The starting design was a minibinder of 86 residues, modelled against a bacterial S-adenosylmethionine decarboxylase.

Target: MARRWRHDSAGPMTFGMELILDLGGCAPEGISDAEVIRGYARELVKLIEMKPFGEPIIEHFGHDDPVTSGYTLVQLIETSSIVGHFSEKLGRAYLNIFSCRRFDSELALRFSADWFGSDEIRQTLIIR

Starting design: MLSEAERERISANAVAAYREAAARRGLPVDVTPRFSIVGVASDDRVVGVLRVPLPDGDRTLYLPVYARRDPETGTWHATIILRERR

Predicted structure:
């Protein structure tokens, strides 16, 4: 019996997708607070309907370089990841949302920009 | 773990914070924001999200809620980031 489902992408078989976000003009109180970043990861995973694997990893690096000083976020999700780097001095967030499944990238972009109060957004979407 | 009563108090504080900030900035006040806890940082610190449906453009704002409990009084205070976006 023939299968009755199709991929909505209508493209060749792919591994998934990656949304790359460069957010500028971020609110300092958002990108300099580990618990705000942890909340971002938890809410984003729910929003794009992914399953988290473990707790988010959040570490502060770059203490001896003010330009790169800030938090790094790694949230593992089933077979994929959400990674973020936050520059406190530049007021910027650099986010990589990679999934083996398709997700609503426009929703992820809007949520991320709203969460960090960003007014400058650059995005790249890669279909794998 | 936060109790249901604590969650409700934080929610009320977050909604009030939105209404006060929105009134000052000319944003919609006659809306029904929806609050959810996103993380409990400690016994006296919570991060949440306030979802604010906007009447124009069918857009929802997702605002982080920073809630802190005064250890002396047990009273929760909530703040939000609400910035001009253009």
């Amino acid at each position: 019996m023939a299968r009755r489902w199709r991929h909505d992408s209508a493209g060749p078989m792919t591994f998934g997708m990656e949304l790359i976000l460069d957010l500028g003009g971020c609110a300092p109180e958002g990108i300099s607070d580990a618990e705000v970043i942890r909340g971002y990861a938890r809410e984003l995973v729910k929003l794009i309907e992914m399953k988290p694997f473990g707790e988010p990893i959040i570490e502060h690096f770059g203490h001896d370089d003010p330009v790169t000083s800030g938090y790094t976020l790694v949230q593992l999700i089933e077979t994929s990841s959400i990674v973020g780097h936050f520059s406190e001095k530049l007021g910027r967030a650099y986010l990589n949302i990679f999934s083996c499944r398709r997700f609503d990238s426009e929703l992820a972009l809007r949520f991320s920009a709203d969460w960090f109060g960003s007014d400058e957004i650059r995005q790249t979407l890669i279909i794998r | 773990m936060l109790s249901e009563a604590e969650r409700e108090r934080i929610s009320a504080n977050a909604v009030a914070a939105y209404r006060e900030a929105a009134a000052r900035r000319g944003l919609p006040v006659d809306v029904t924001p929806r609050f959810s806890i996103v993380g409990v940082a400690s016994d006296d610190r919570v991060v949440g999200v306030l979802r604010v449906p906007l009447p124009d453009g069918d857009r929802t704002l997702y605002l982080p809620v920073y809630a802190r409990r005064d250890p002396e009084t047990g009273t929760w205070h909530a703040t939000i980031i609400l910035r001009e976006r253009r």

The binder laid a β-sheet across helices of the target. Its V47, V49, Y62 and P64 covered a largely hydrophobic patch that included target V36, L47, F111 and W115. Around this patch, binder R45, R51 and R59 formed salt bridges with target D33, E43 and D114, respectively. Nothing here was tested in a laboratory: the structures and all effects on binding were computed. Each candidate was made from, and compared with, the best design so far, called the template.

## Candidate 1: V47L/P64E/I81V

Binder V47 lay against target E35 and V36, P64 against target W115, and I81 against target A27 and E29. Mutating all three gave a predicted loss, and the model could not place the binder reliably. A charge facing W115 was a plausible cause, though the mutations could not be separated.

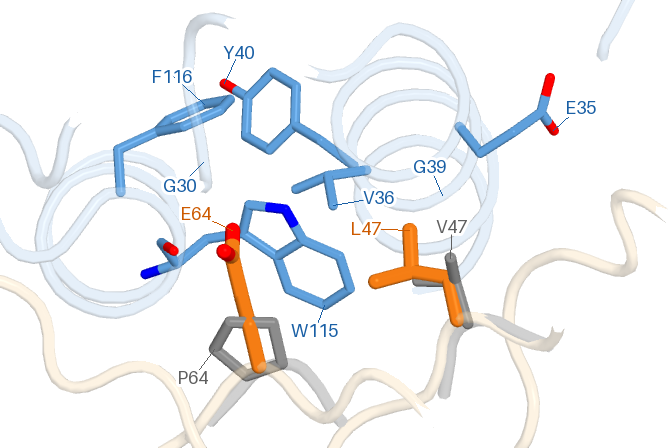
V47L/P64E near target V36 and W115, laid onto the template's pose, with old side chains gray, new ones orange and target residues blue. Here and below, any dashes link polar atoms that lie close in one sampled model; the text goes by what most predictions agree on, which may be fewer bonds.

## Candidate 2: P64D

Binder P64, which rested on target W115, was now mutated alone. The calculation disfavored the aspartate, and the binding mode became uncertain. Proline offers a nonpolar ring to tryptophan, whereas a carboxylate is costly to strip of water. That cost could explain both acidic replacements.

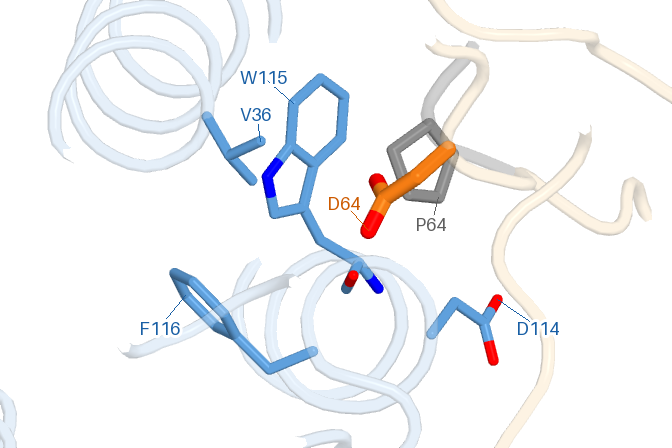
P64D near target W115, laid onto the template's pose.

## Candidate 3: L61F

Binder L61 only grazed target D114. With phenylalanine there, the design was about level by the score. The ring made equally little contact, so its extra bulk apparently found no use.

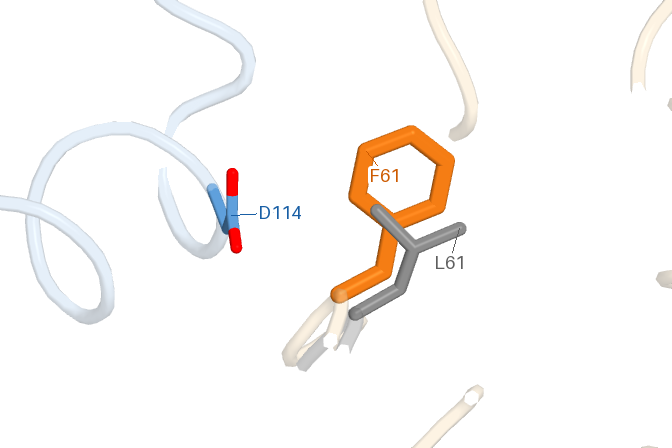
L61F beside target D114.

## Candidate 4: V38A

In the binder's first strand, V38 sat against target G39 and E43. Trimming it to alanine brought a predicted gain, and this candidate became the template. A38 still touched E43. A smaller side chain may have let the sheet settle more comfortably on the helix, although no new contact demonstrated this.

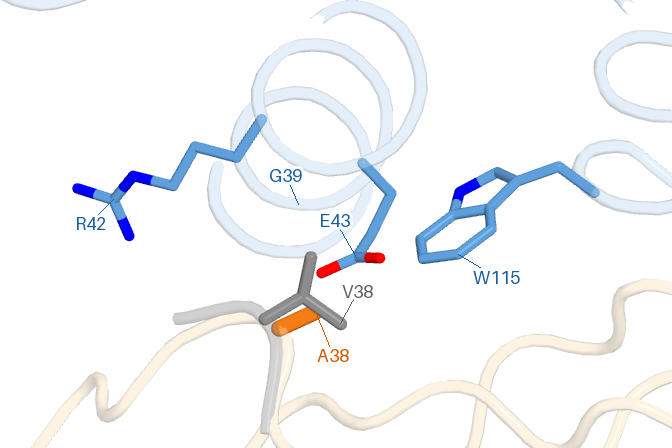
V38A with target G39, R42, E43 and W115.

## Candidate 5: Y62D

Binder Y62 nestled against target L47, L107 and F111, while its backbone hydrogen-bonded to target D114. The aspartate variant was expected to be a much weaker binder, and no dependable pose emerged. The mutation probably left a hydrophobic surface uncovered while bringing negative charge close to D114.

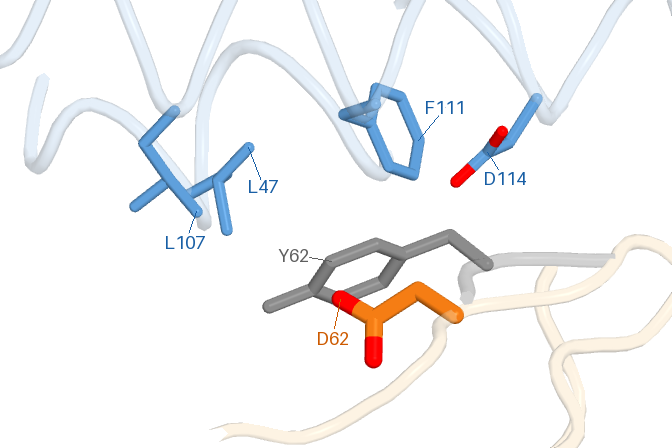
Y62D with target L47, L107, F111 and D114.

## Candidate 6: A38S/V47A/L61I

Binder A38 touched target E43, V47 met target E35, V36 and W115, and L61 skimmed target D114. The result was a large predicted loss, with the binder's placement left in doubt. Shrinking V47 could have opened a cavity, but the other mutations may have contributed.

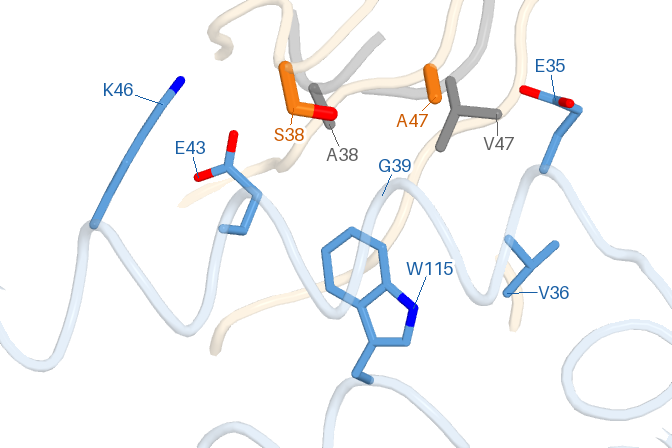
A38S/V47A near target E35, V36, E43 and W115.

## Candidate 7: A38W/Y62M/R83T

These mutations replaced binder A38 beside target E43, Y62 on the hydrophobic patch, and R83 against target A27 and G117. The combination was far inferior by the score and had no trustworthy pose. Crowding where alanine had been favored and removal of the Y62 ring were both plausible causes.

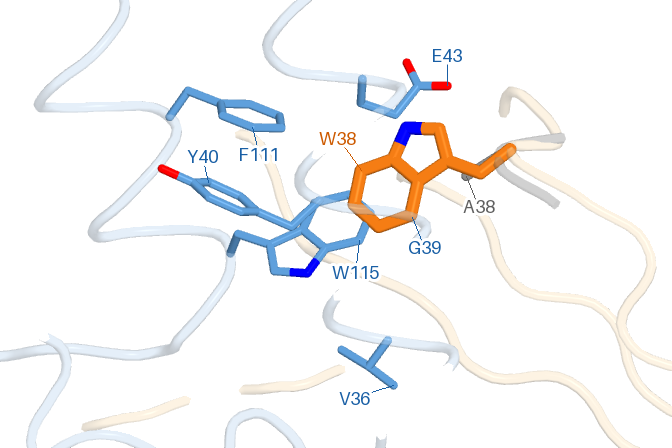
A38W near target G39, E43 and W115, laid onto the template's pose.

## Candidate 8: R86Q

The binder's last residue, R86, made only glancing contact with target D119. Glutamine left predicted binding essentially unchanged. It was just as loosely engaged, and binder R83 slipped off target A27 without evident cost.

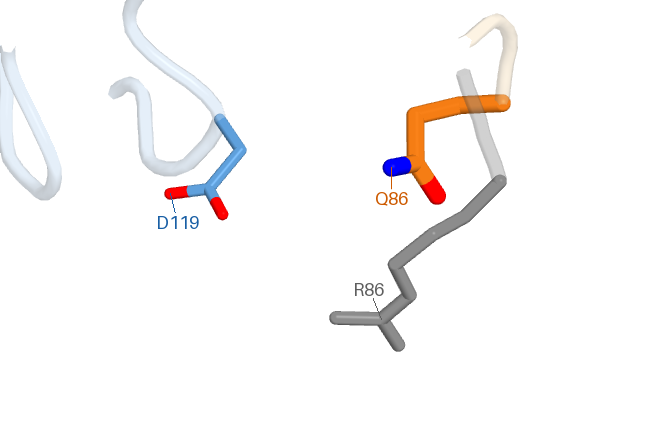
R86Q near target D119, with the template laid onto the new pose.

## Candidate 9: G39N

Binder G39, having no side chain, scarcely reached target R42. Asparagine produced a large predicted gain and was carried into the template. N39 hydrogen-bonded to target R42 and to both the backbone and side chain of target E35, and leaned on target R38. An amide can both donate and accept hydrogen bonds, which likely suited these oppositely charged neighbors.

Elsewhere, binder L61 closed on target D114. Binder Y66 left target E29 and hydrogen-bonded to target D33, which lost its salt bridge with binder R45.

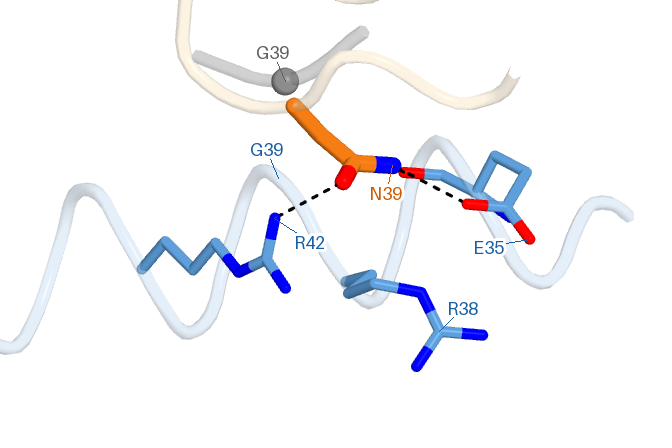
G39N with target E35, R38, G39 and R42.

## Candidate 10: G48A/R59L/R83K

Binder G48 brushed target W115, and R59 paired with target D114 despite lying near the like-charged target R110. Binder R83 bridged to target D119 and hydrogen-bonded to the backbone of target G25. The calculation disfavored this set.

A48 added little contact, and L59 lost the D114 pairing. K83 bonded to the backbone at target G25 and G117 but gave up D119. Binder R45 regained target D33 as Y66 let go of it. The forfeited salt bridges may have outweighed what was gained.

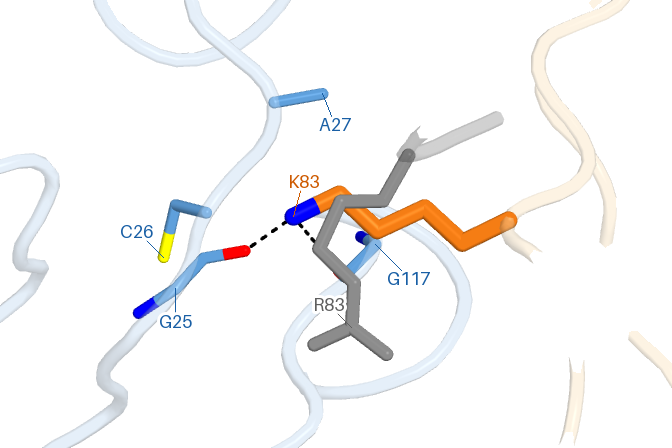
R83K near target G25, A27 and G117, with the template laid onto the new pose.

## Candidate 11: N39W/V47Y/R51Y

Binder N39 held its hydrogen bonds to target E35 and R42, V47 touched target E35, V36 and W115, and R51 paired with target E43. With aromatics at all three positions, a much weaker binder was expected.

W39 kept a hydrogen bond to E35 but lost those to its backbone and to R42. Y47 no longer met W115, and Y51 traded the salt bridge for a hydrogen bond. Binder A41 also left E35, suggesting that the bulky rings disturbed the sheet's fit.

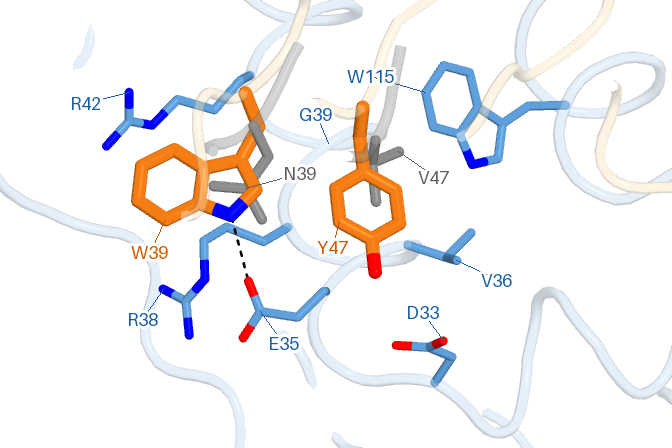
N39W/V47Y near target E35, V36, R42 and W115.

## Candidate 12: V49L/L61K/E84P

Binder V49 lay on target E43 and W115, L61 rested against target D114, and E84 had no lasting partner. This candidate was superior by the score and became the template.

L49 reached farther, adding target F111. K61 formed a salt bridge with D114, and P84 settled against target P28. Fuller packing and better charge matching could each have helped, but no mutation was tested alone.

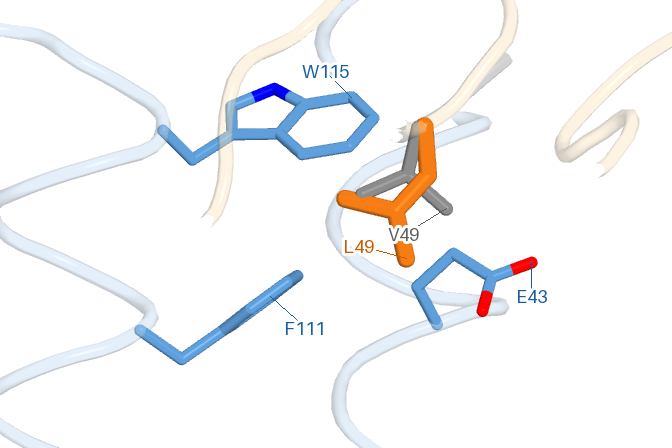
V49L with target E43, F111 and W115.

## Candidate 13: R45K

By this stage, binder R45 only brushed target E35. The calculation was indifferent to lysine. K45 made no persistent contact, but there had apparently been little to lose.

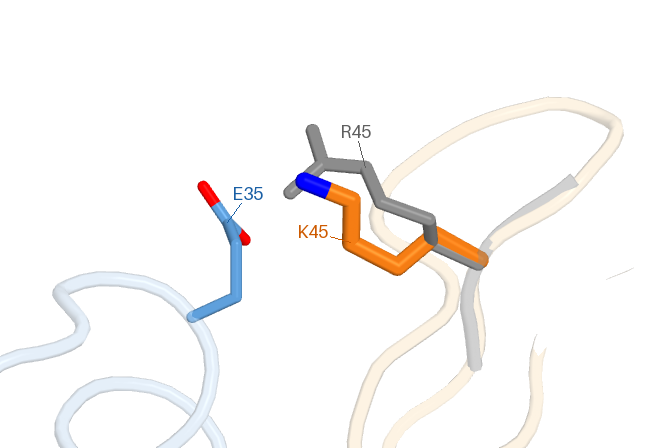
R45K near target E35.

## Candidate 14: M1G

Binder M1 had no stable contact with the target. Glycine brought neither a predicted gain nor a loss. It too stayed out of the interface, which likely explained the tolerance.

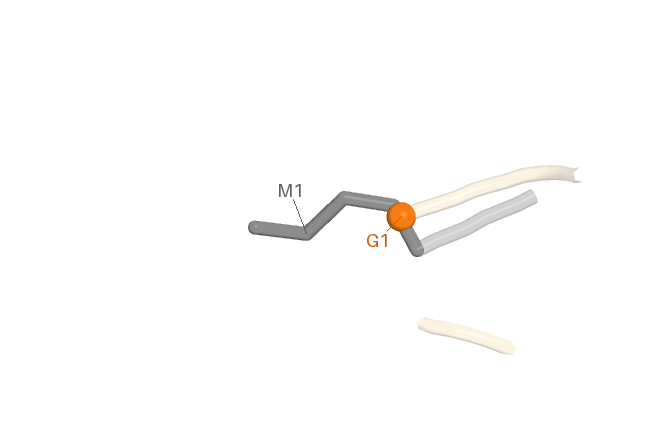
M1G, with no target residue close enough to draw.

## Candidate 15: L49R

Binder L49 sat among target E43, F111 and W115. Arginine was expected to make a weaker binder. R49 formed a salt bridge with E43, but binder R51 lost its own, and the F111 contact disappeared. Binder R45 also replaced Y66 at target D33. The new charge seemed merely to take over an existing pairing at the expense of hydrophobic packing.

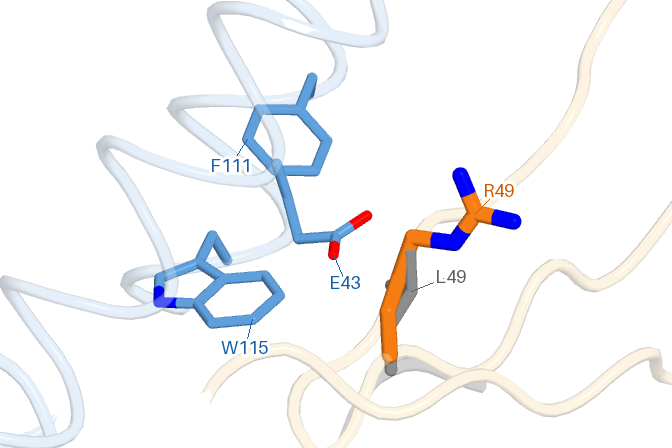
L49R with target E43, F111 and W115.

## Candidate 16: Y66H/R68Y/R86K

Binder Y66 hydrogen-bonded to target D33 and covered target V36, while R68 and R86 lightly touched target D33 and D119, respectively. The candidate was inferior by the score.

H66 contacted target E43 and K46 instead, and neither Y68 nor K86 held a partner. Binder I81 and R83 also lost contacts, pointing to a shifted binder. Losing the tyrosine was a likely cause, though it was not isolated.

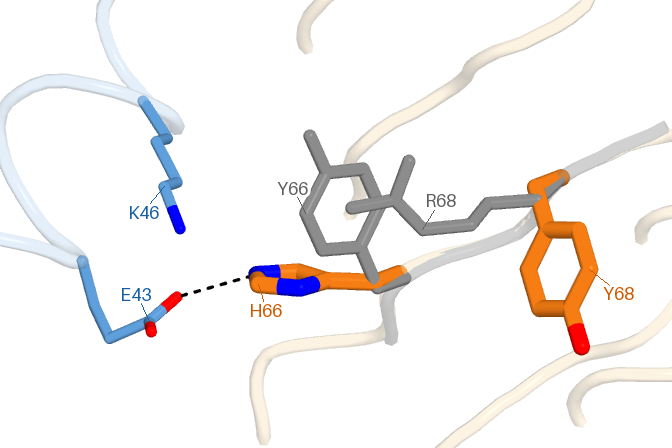
Y66H/R68Y with target E43 and K46, the template laid onto the new pose.

## Candidate 17: S3T/R45K/H77R

Binder S3 and H77 had no regular partners, and R45 just reached target E35. Predicted binding hardly moved. None of the new side chains engaged the target steadily, consistent with peripheral positions.

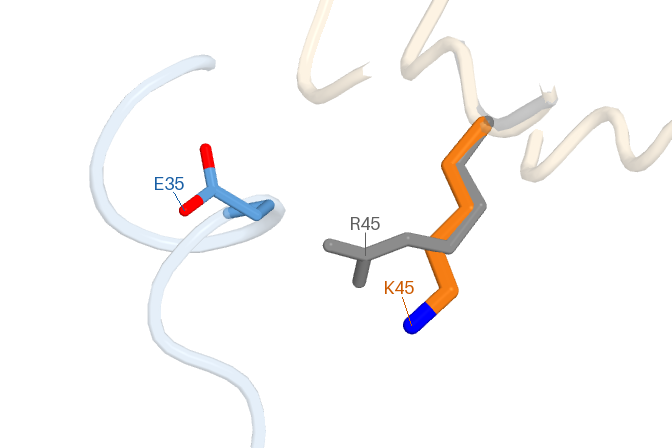
R45K near target E35.

## Candidate 18: R51E/R68K/R83A

Binder R51 paired with target E43, R68 skimmed target D33, and R83 held target G25, A27 and D119. A large predicted loss followed, and the model found no convincing pose. E51 would likely repel E43, while alanine could not replace the side-chain bonds of R83. Their separate shares remained unknown.

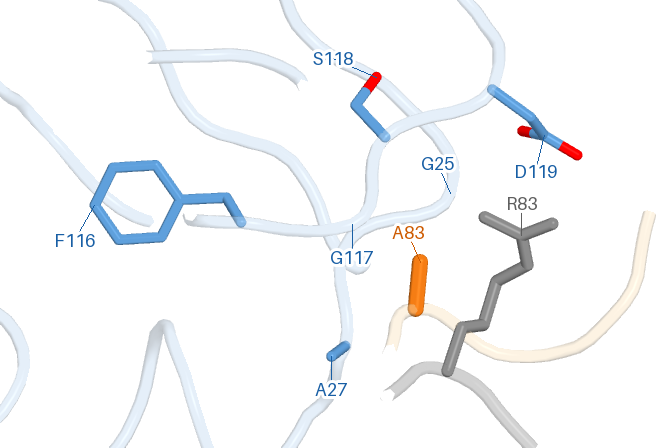
R83A near target G25, A27 and D119, laid onto the template's pose.

## The resulting design

The best design was candidate 12, carrying V38A/G39N/V49L/L61K/E84P. It was far superior to the start by the score, and its interface was modelled with confidence.

Final design: MLSEAERERISANAVAAYREAAARRGLPVDVTPRFSIANVASDDRVVGLLRVPLPDGDRTKYLPVYARRDPETGTWHATIILRPRR

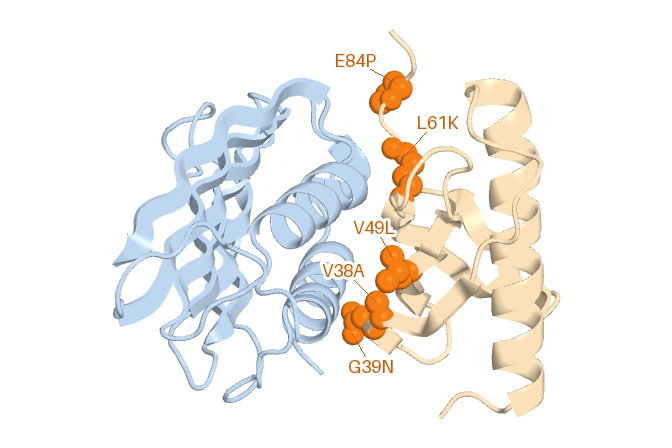
The final complex, with the target pale blue, the binder pale orange and the side chains that differ from the start as orange spheres.

## What this target wants

The predictions favored an uncharged center, with binder Y62 on target L47, L107 and F111, and binder V47, L49 and P64 around target W115. In the first strand they favored a small alanine at binder position 38 and, most clearly, an asparagine at 39 linking target E35 and R42.

At the rim, the preferred design met the target's acids with positive side chains: binder R51 at E43, R59 and K61 at D114, and R83 at D119. Binder Y66 supplied a hydrogen bond to target D33. These rim preferences, like that for V47, rested on combined mutations and were less certain.

The calculation argued against acids at binder positions 62 and 64, arginine at 49 and, more tentatively, large aromatics at 38, 39 and 47 or charge reversal at 51. It was largely indifferent to the changes tried at the binder's termini and at position 45.